# Fitting a minibinder to a Streptomyces epimerase

This site on a Streptomyces epimerase poses a mixed chemical problem. A greasy, leucine-rich helical surface lies beside glycine-rich loops and several arginines, so a binder has to cover hydrocarbon without stranding backbone polar groups or charges.

The target sequence: MKLTVLGASGGVGRQLVTHALADGHRVTAALRSPEKLTERHERLTVVRTDPLDAASVKTVVDGADAVLSGIGQAGRHDPLRPASTSARAVTEAMTATGVRRLVVVSAGPLNRTGAGQPFLSHRVLGPLLWAALKDVYTDLERMEAVLRDSRLDWTAVRPPRLLDRPGEGRYRHAVEAGPAGATITRADVARAMLDFLPDTRTYGHAVGISR

The starting minibinder, 94 residues long: SEITTVIVEFIYEGNRRIMIAILELLTEETDDDGNIYDTIRADVRITNLDTGNIVLDTVPIYLRFTPDGDMDIMLEIYLIYADDLELFEAIKNQ

Predicted starting complex, target first:
């Protein structure tokens, strides 16, 4: 497939580029600072892109088969609201170009009913995380609302705590629920996002993942 | 200086429980690119309202926000003492 990866210099974004190329895809890596991605590959194109600007995003999504996004915040308090702002730009650009498949990174604490979660994870850890990271989760909540209002074939992947170590090559997942695991590697998040591209059961859904 | 109080009431094992947690920004680290890494300490107390017993007496839980650089993936949230919820429940005594 021809894939556009937004946030390609981030931890999950780098893993998306690496794993997508290994799977044989052609990859357009779109990021604000192209110099931060030093990987070279004959099927990799790196493009300077403002992910918050629909016109900028349109230039990199036109002609793609799917878009994957790992856009997030530089700190707990980001006035740019990058998750929701990029979601608006991306969905506008994709609608304008006829590209339908979108997979984005969200977060497990957005599973507010606690479906599939251990009771105390939902009733104790969840409220603590929301209190500490209110702006992060509020922005992701706005992002998911933008996706739900779109006509795109979107998936919001909701990981728990991310780890920087080699991927296991496997993960648990649950549509509109959370699996019970407390962690996942960034490599395995990327693996899940790529696996979900053709999986129509994930279209129009938030999907919890974990180790 | 950033302090937040969390109060949650729930039923667990047939008793009313109340969690009172005080969250405080412990450290804030900024890298050369302006990314901010926050560590928040949550001092958590859980009381059994039906017995008056303290179930969890002011246990610290550390929450760390780790941005992933230039507006990229930044959802690294970890809990030093609750990496596994079974461990967290074991601390609460059976």
């Amino acid at each position: 497939m021809k894939l556009t990866v937004l946030g390609a210099s981030g931890g999950v974004g780098r893993q998306l580029v690496t794993h997508a190329l290994a799977d044989g895809h052609r990859v357009t890596a779109a990021l604000r600072s192209p110099e931060k991605l030093t990987e070279r590959h004959e099927r990799l194109t790196v493009v300077r892109t403002d992910p918050l600007d629909a016109a900028s995003v349109k230039t990199v999504v036109d002609g793609a088969d799917a878009v994957l996004s790992g856009i997030g915040q530089a700190g707990r308090h980001d006035p740019l609201r990058p998750a929701s702002t990029s979601a608006r730009a991306v969905t506008e650009a994709m609608t304008a170009t006829g590209v339908r498949r979108l997979v984005v990174v969200s977060a497990g604490p957005l599973n507010r009913t606690g479906a599939g979660q251990p009771f105390l994870s939902h009733r104790v850890l969840g409220p603590l995380l929301w209190a500490a990271l209110k702006d992060v989760y509020t922005d992701l909540e706005r992002m998911e609302a933008v996706l739900r209002d779109s006509r795109l074939d979107w998936t919001a992947v909701r990981p728990p705590r991310l780890l920087d170590r080699p991927g296991e090559g496997r993960y648990r997942h649950a549509v509109e629920a959370g699996p019970a695991g407390a962690t996942i590697t960034r490599a395995d998040v990327a693996r899940a996002m790529l696996d979900f591209l053709p999986d129509t059961r994930t279209y129009g859904h938030a999907v919890g993942i974990s180790r | 200086s950033e302090i937040t109080t969390v109060i949650v009431e729930f039923i667990y094992e047939g008793n009313r429980r109340i969690m009172i947690a005080i969250l405080e920004l412990l450290t804030e680290e900024t890298d050369d690119d302006g990314n901010i890494y926050d560590t928040i300490r949550a001092d958590v107390r859980i009381t059994n309202l039906d017995t008056g017993n303290i179930v969890l007496d002011t246990v610290p839980i550390y929450l760390r926000f780790t941005p992933d650089g230039d507006m990229d993936i930044m959802l690294e949230i970890y809990l030093i003492y609750a990496d596994d919820l079974e461990l967290f429940e074991a601390i609460k005594n059976q």

All structures and binding outcomes here are computed, not measured. Each round mutates the template, meaning the best design so far.

## Round 1: Leu25 to Phe, Asp70 to Ala

Binder Leu25, on strand 2, grazes target Arg76. Asp70, on strand 5, forms a salt bridge with target Arg32, hydrogen-bonds to Ser33 and rests against Lys36.

With both mutations in place, predicted binding is worse, and the template stays. Phe25 lies against target Arg76 and Ala132, while Ala70 only brushes Gln73. Losing the carboxylate's partners may outweigh the added packing, though neither mutation is tested alone.

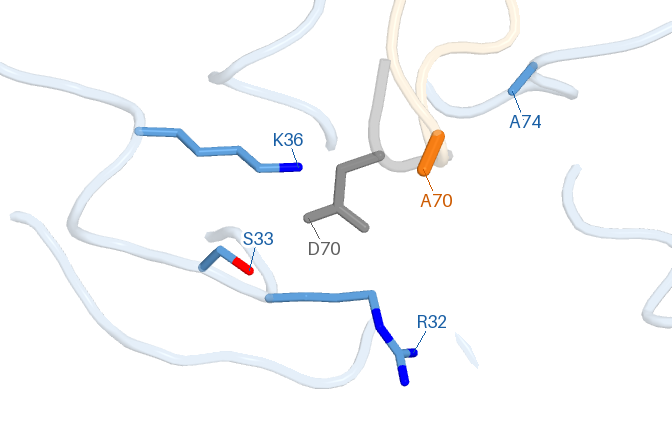
Asp70 to Ala, with the old side chain gray, the new one orange, and target Arg32, Ser33, Lys36 and Ala74 blue. Only one of the repeated predictions is pictured each time, with dashes for its possible hydrogen bonds; some don't hold up in repeat predictions, and the text doesn't count them.

## Round 2: Glu89 to Phe

Glu89, on the binder's helix, has no lasting contact with the target.

The resulting design is modelled as a looser binder than the template. Phe89 finds no partner either, but the binder shifts and its Asp38 loses a salt bridge to target Arg76. Local contacts do not explain the movement.

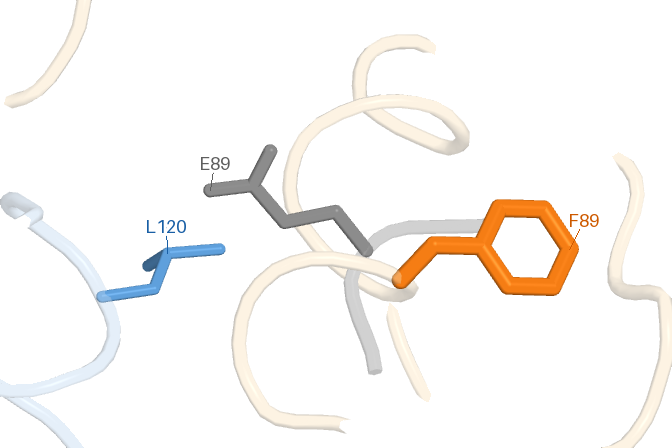
Glu89 to Phe, shown with target Leu120.

## Round 3: Asp38 to Glu, Met74 to Asp, Tyr78 to Phe, Lys92 to Leu

Asp38, on strand 3, pairs with target Arg76. On strand 5, Met74 skims target Gln73 and Ala74, and Tyr78 leans on Arg161. The helix's Lys92 just reaches target Leu120.

Judged against the template, the predicted hold is neither firmer nor looser, so nothing is kept. In a shifted pose, Glu38 retains the salt bridge and adds a hydrogen bond to the Arg76 backbone. The other new residues make no stable contact, and gains and losses may cancel.

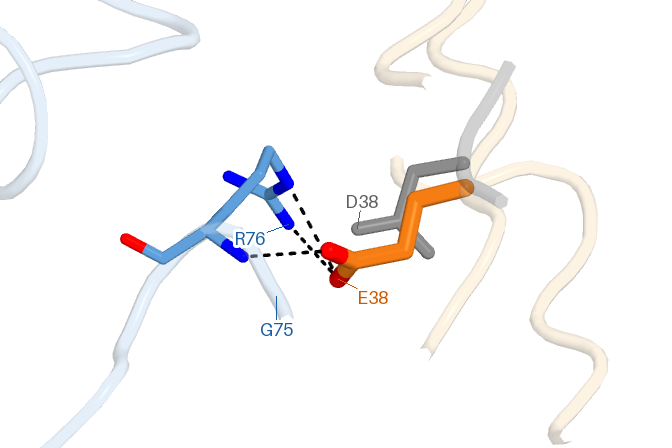
Asp38 to Glu beside target Gly75 and Arg76.

## Round 4: Asp38 to Glu, Tyr78 to Phe

Two of those mutations return, replacing binder residues that meet target Arg76 and Arg161, respectively.

The computed strength of the interaction is essentially undisturbed, and the template stands. The pose again shifts, with Glu38 engaging Arg76 and Phe78 leaving Arg161. Either acid apparently serves at position 38.

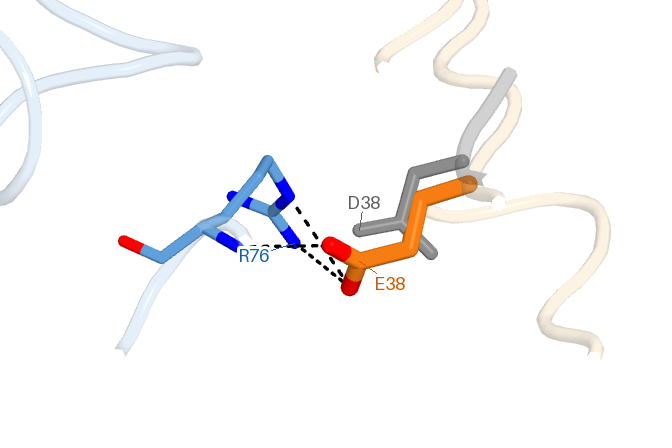
Asp38 to Glu with target Arg76.

## Round 5: Val6 to Ala, Leu63 to Glu, Asp72 to Ala, Phe88 to Asn

Val6, on strand 1, grazes target Pro127 and Ala131, and helical Phe88 grazes Val124. Leu63, on strand 4, sits against target Leu128 and Leu129. Asp72, on strand 5, nestles against target Gly7, Ser9 and Gly10, hydrogen-bonding to the latter two.

With these mutations, the binder is expected to bind far worse, and it cannot be placed reliably. A charge among leucines and the removal of a hydrogen-bonding carboxylate are both plausible causes.

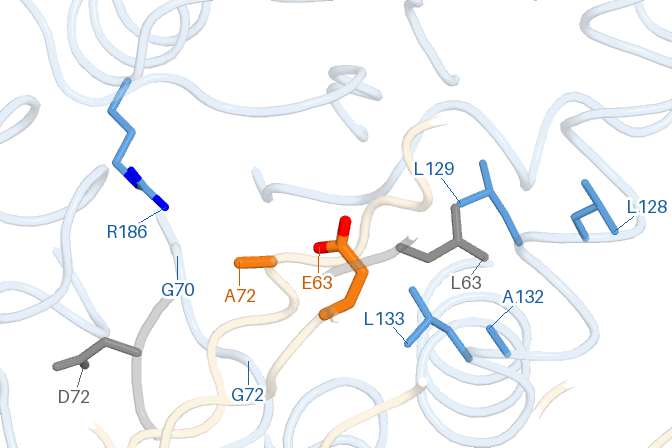
Asp72 to Ala and Leu63 to Glu, laid onto the earlier pose, with target Gly70, Gly72, Leu128, Leu129, Ala132, Leu133 and Arg186.

## Round 6: Phe10 to Met, Leu63 to Lys

Phe10, on strand 1, covers target Phe119, Leu120, Arg123 and Val124. Binder Leu63 meets Leu128 and Leu129 farther along that helical surface.

This pair gives a far looser predicted binder, with no dependable pose. Both charges at position 63 have now accompanied large losses, suggesting a need for hydrocarbon, although removing the Phe10 ring could also be responsible.

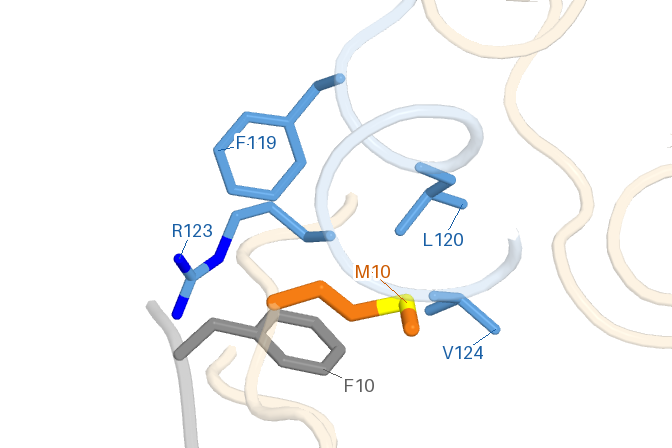
Phe10 to Met, laid onto the earlier pose, with target Phe119, Leu120, Arg123 and Val124.

## Round 7: Asp38 to Tyr

Binder Asp38, the strand 3 partner of target Arg76, now changes alone.

Against the template, the modelled hold is much looser. Tyr38 contacts target Gly75 and Arg76, but the binder moves and its Val44 and Leu63 lose Leu128 and Leu129, respectively. Since glutamate is tolerated, the likely trouble is the ring's bulk, the missing charge, or both.

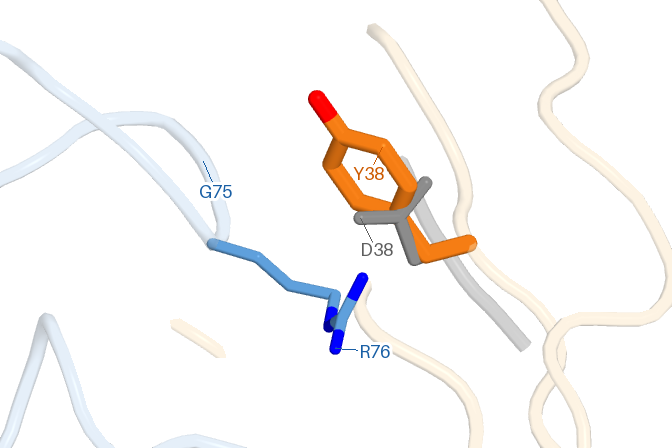
Asp38 to Tyr beside target Gly75 and Arg76.

## Round 8: Glu2 to Gln

Glu2, in the binder's N-terminal loop, also forms a salt bridge with target Arg76.

The mutation leaves predicted binding about the same and is not kept. Gln2 has no persistent contact, so this bridge probably contributes little, as is common near flexible chain ends.

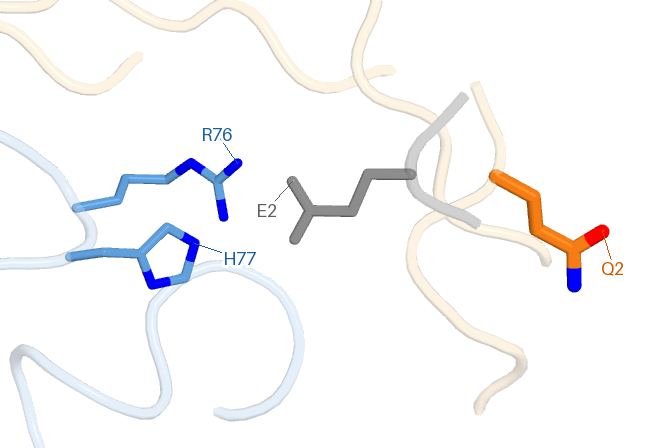
Glu2 to Gln with target Arg76 and His77.

## Round 9: Ala21 to Met, Asp72 to Ala, Ile73 to Gln, Met74 to Phe

Ala21, on strand 2, brushes target Leu128. On strand 5, Asp72 hydrogen-bonds to target Ser9 and Gly10, Ile73 pairs backbones with Gly70 and touches Val105, and Met74 skims Gln73 and Ala74.

With this set in place, predicted binding is far worse. Met21 reaches target Pro127 and Leu128, but Ala72 and Phe74 are disengaged and Gln73 only grazes target Asp164. Loosening strand 5 probably costs more than the methionine recovers.

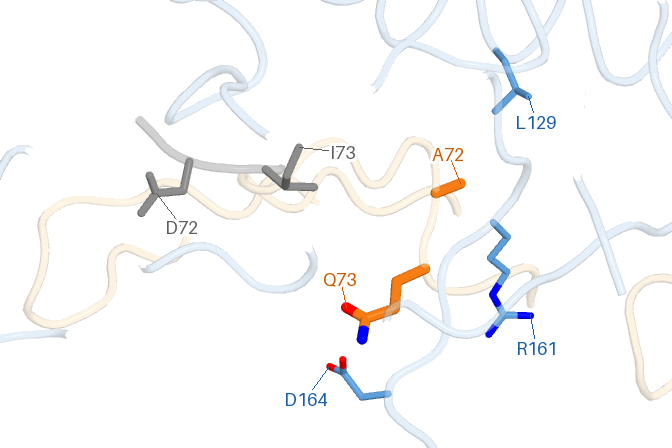
Ile73 to Gln and Asp72 to Ala, with the old binder laid onto the new pose, near target Leu129, Arg161 and Asp164.

## Round 10: Phe10 to Gln, Leu75 to Gln

Binder Phe10 lies on the patch around target Phe119, and Leu75, on strand 5, touches target Ala107.

The result is a much weaker computed binder with no trustworthy placement. Polar amides are presumably poor substitutes at these nonpolar contacts, though the two effects cannot be separated.

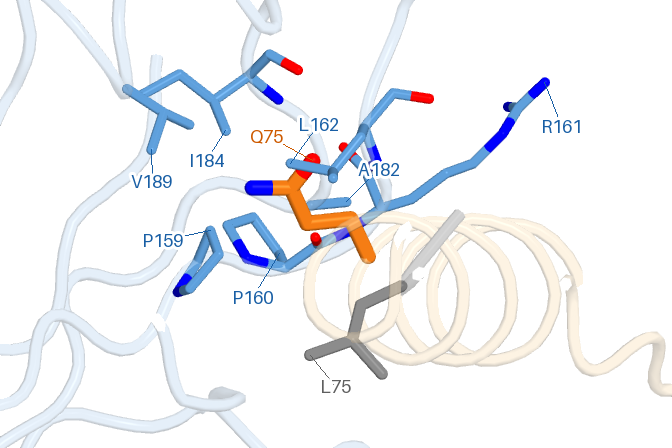
Leu75 to Gln, laid onto the earlier pose, with target Pro159, Pro160, Arg161, Leu162, Ala182, Ile184 and Val189.

## Round 11: Glu9 to Thr, Asp68 to Leu

Glu9, on strand 1, hydrogen-bonds through its backbone to target Arg123. Loop residue Asp68 touches target Gly10, hydrogen-bonds to the Gly11 backbone and pairs with Arg186.

This variant's predicted hold is firmer, and it becomes the template. Thr9 preserves the backbone bond, while Leu68 only skims target Ser9, Gly10 and Gly11. Binder Ile46 gains target Val124, but several polar contacts disappear, so the contacts offer no clear explanation.

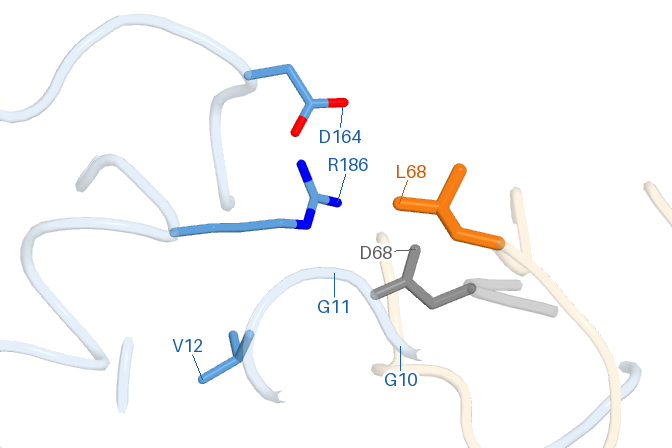
Asp68 to Leu with target Gly10, Gly11, Val12, Asp164 and Arg186.

## Round 12: Tyr12 to Gln

Tyr12, on strand 1, rests on target Phe119 and Leu120.

This single mutation severely undermines the modelled interaction, leaving no reliable pose. Glutamine can hydrogen-bond as tyrosine does, so the broad aromatic face is probably what this greasy patch needs.

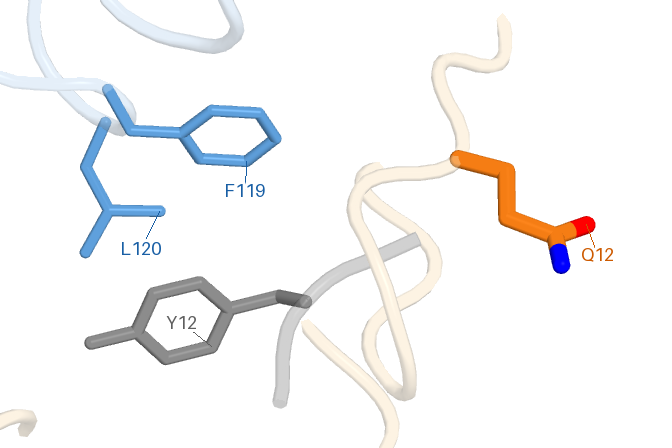
Tyr12 to Gln, laid onto the earlier pose, with target Phe119 and Leu120.

## Round 13: Thr9 to Glu, Asp57 to Phe, Ile73 to Leu, Met74 to Glu

Thr9 holds the backbone bond to target Arg123. In this template, Asp57 on strand 4 and Ile73 and Met74 on strand 5 have no consistent contacts.

With all four in place, the binder is predicted to bind better and becomes the template. Glu74 hydrogen-bonds to the backbone of target Gly11 and Val12 and pairs with Arg186. Leu73 meets target Gly72 and Gln73, Phe57 grazes Val124, and Glu9 is disengaged. Backbone amides and an arginine suit a carboxylate, making Glu74 a plausible contributor, but it is not isolated.

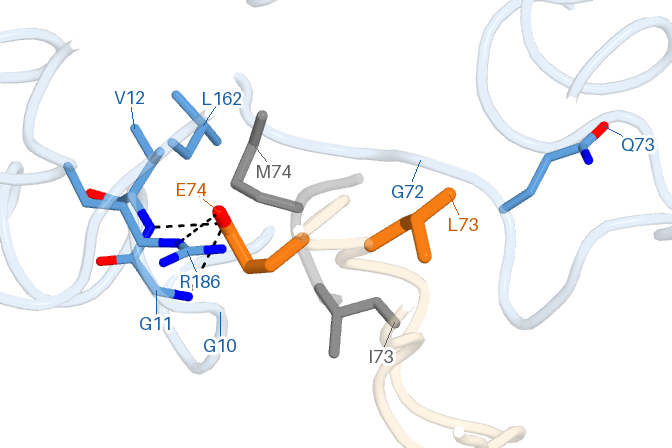
Ile73 to Leu and Met74 to Glu with target Gly10, Gly11, Val12, Gly72, Gln73, Leu162 and Arg186.

## Round 14: Phe65 to Val

Phe65, on strand 4, spans target Ala74, Gly75, Arg76 and Val136.

The valine variant is modelled as a tighter binder and is carried forward. Val65 keeps only Ala74 and Gly75, but the pose shifts, bringing binder Met71 onto target Val136 and Leu87 onto Leu120. Removing the phenyl ring may let the binder settle more favorably.

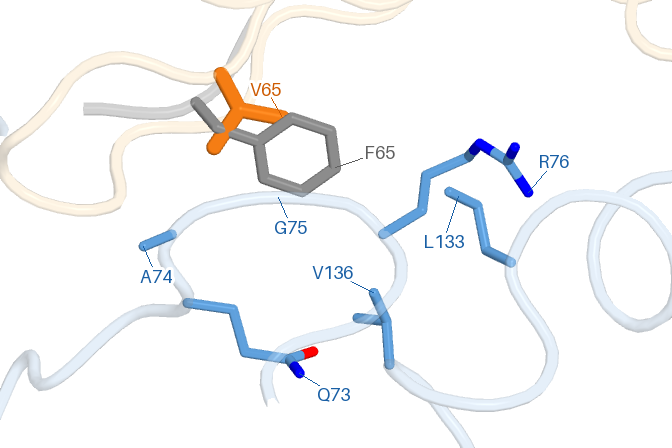
Phe65 to Val with target Gln73, Ala74, Gly75, Arg76, Leu133 and Val136.

## Round 15: Leu75 to Val, Gln94 to Met

Leu75, on strand 5, now grazes target Leu129. The binder's C-terminal Gln94 lightly touches target Pro118, Ser121, Leu125 and Ala182.

Compared with the template, the expected hold is far looser. Val75 meets target Leu133, Met94 finds no partner, and the binder shifts, its Asp70 and Leu73 losing target Gly10 and Leu129. Strand 5 may be seated less well, but the contacts do not single out either mutation.

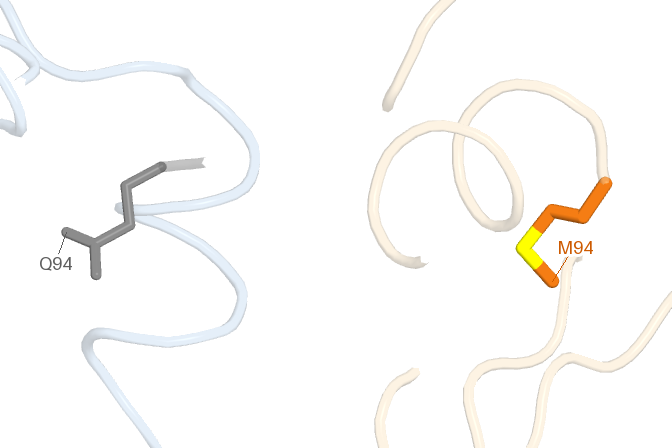
Gln94 to Met, with the old binder laid onto the new pose and no target residue close enough to draw.

## Round 16: Asn15 to Glu, Val65 to His

Asn15, on strand 2, has no regular target partner. Binder Val65 sits against target Ala74 and Gly75.

Together these mutations reinforce the predicted interaction, and both are kept. His65 adds contact with target Arg76, while Glu15 stays unengaged. Binder Asp38 loses its salt bridge, so that pairing seems dispensable here. Size alone cannot explain the order of Phe, Val and His; a compact polar ring may suit this loop, though Glu15 could contribute indirectly.

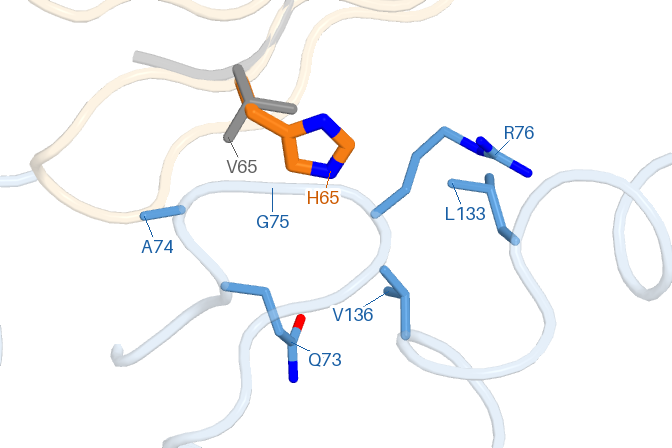
Val65 to His with target Gln73, Ala74, Gly75, Arg76, Leu133 and Val136.

## What this target wants

The best design comes from round 16 and is predicted to bind far better than the start. It carries Asn15 to Glu, Asp57 to Phe, Phe65 to His, Asp68 to Leu, Ile73 to Leu and Met74 to Glu.

Its sequence: SEITTVIVEFIYEGERRIMIAILELLTEETDDDGNIYDTIRADVRITNLDTGNIVLFTVPIYLRHTPLGDMDLELEIYLIYADDLELFEAIKNQ

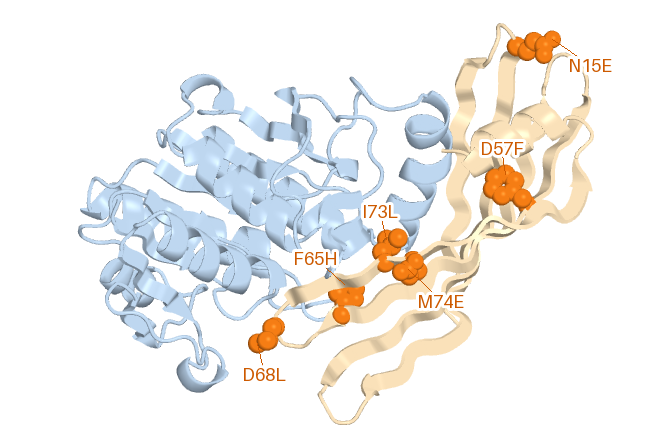
The whole final complex, with the target pale blue, the binder pale orange and side chains that differ from the start as orange spheres.

The predictions favor a broad nonpolar face against the target's helical surface from Phe119 to Leu133. Binder Phe10 and Tyr12 supply aromatic rings at one end, supported by Leu87 and Ile91, while Val8, Met19, Leu23, Val44, Ile46 and Leu63 continue the cover. The evidence is cleanest for Tyr12, which is mutated alone.

Around target Arg76, they favor an acid at binder position 38 and histidine or valine over phenylalanine at 65, while the charge at position 2 appears optional.

Strand 5 fares best in the models with acids facing backbone groups and arginines. In the final design, binder Asp70 hydrogen-bonds to target Gly11, Asp72 pairs with Arg186, and Glu74 with Arg161. These partners change between designs, so the acidic character is a safer lesson than any particular pairing.

The predictions argue against glutamine at binder position 12, tyrosine at 38 and phenylalanine at 89. Less certainly, because the mutations come in combination, they also discourage charge at 63, replacing Phe10 or Leu75, and trimming Asp70 or Asp72 to alanine.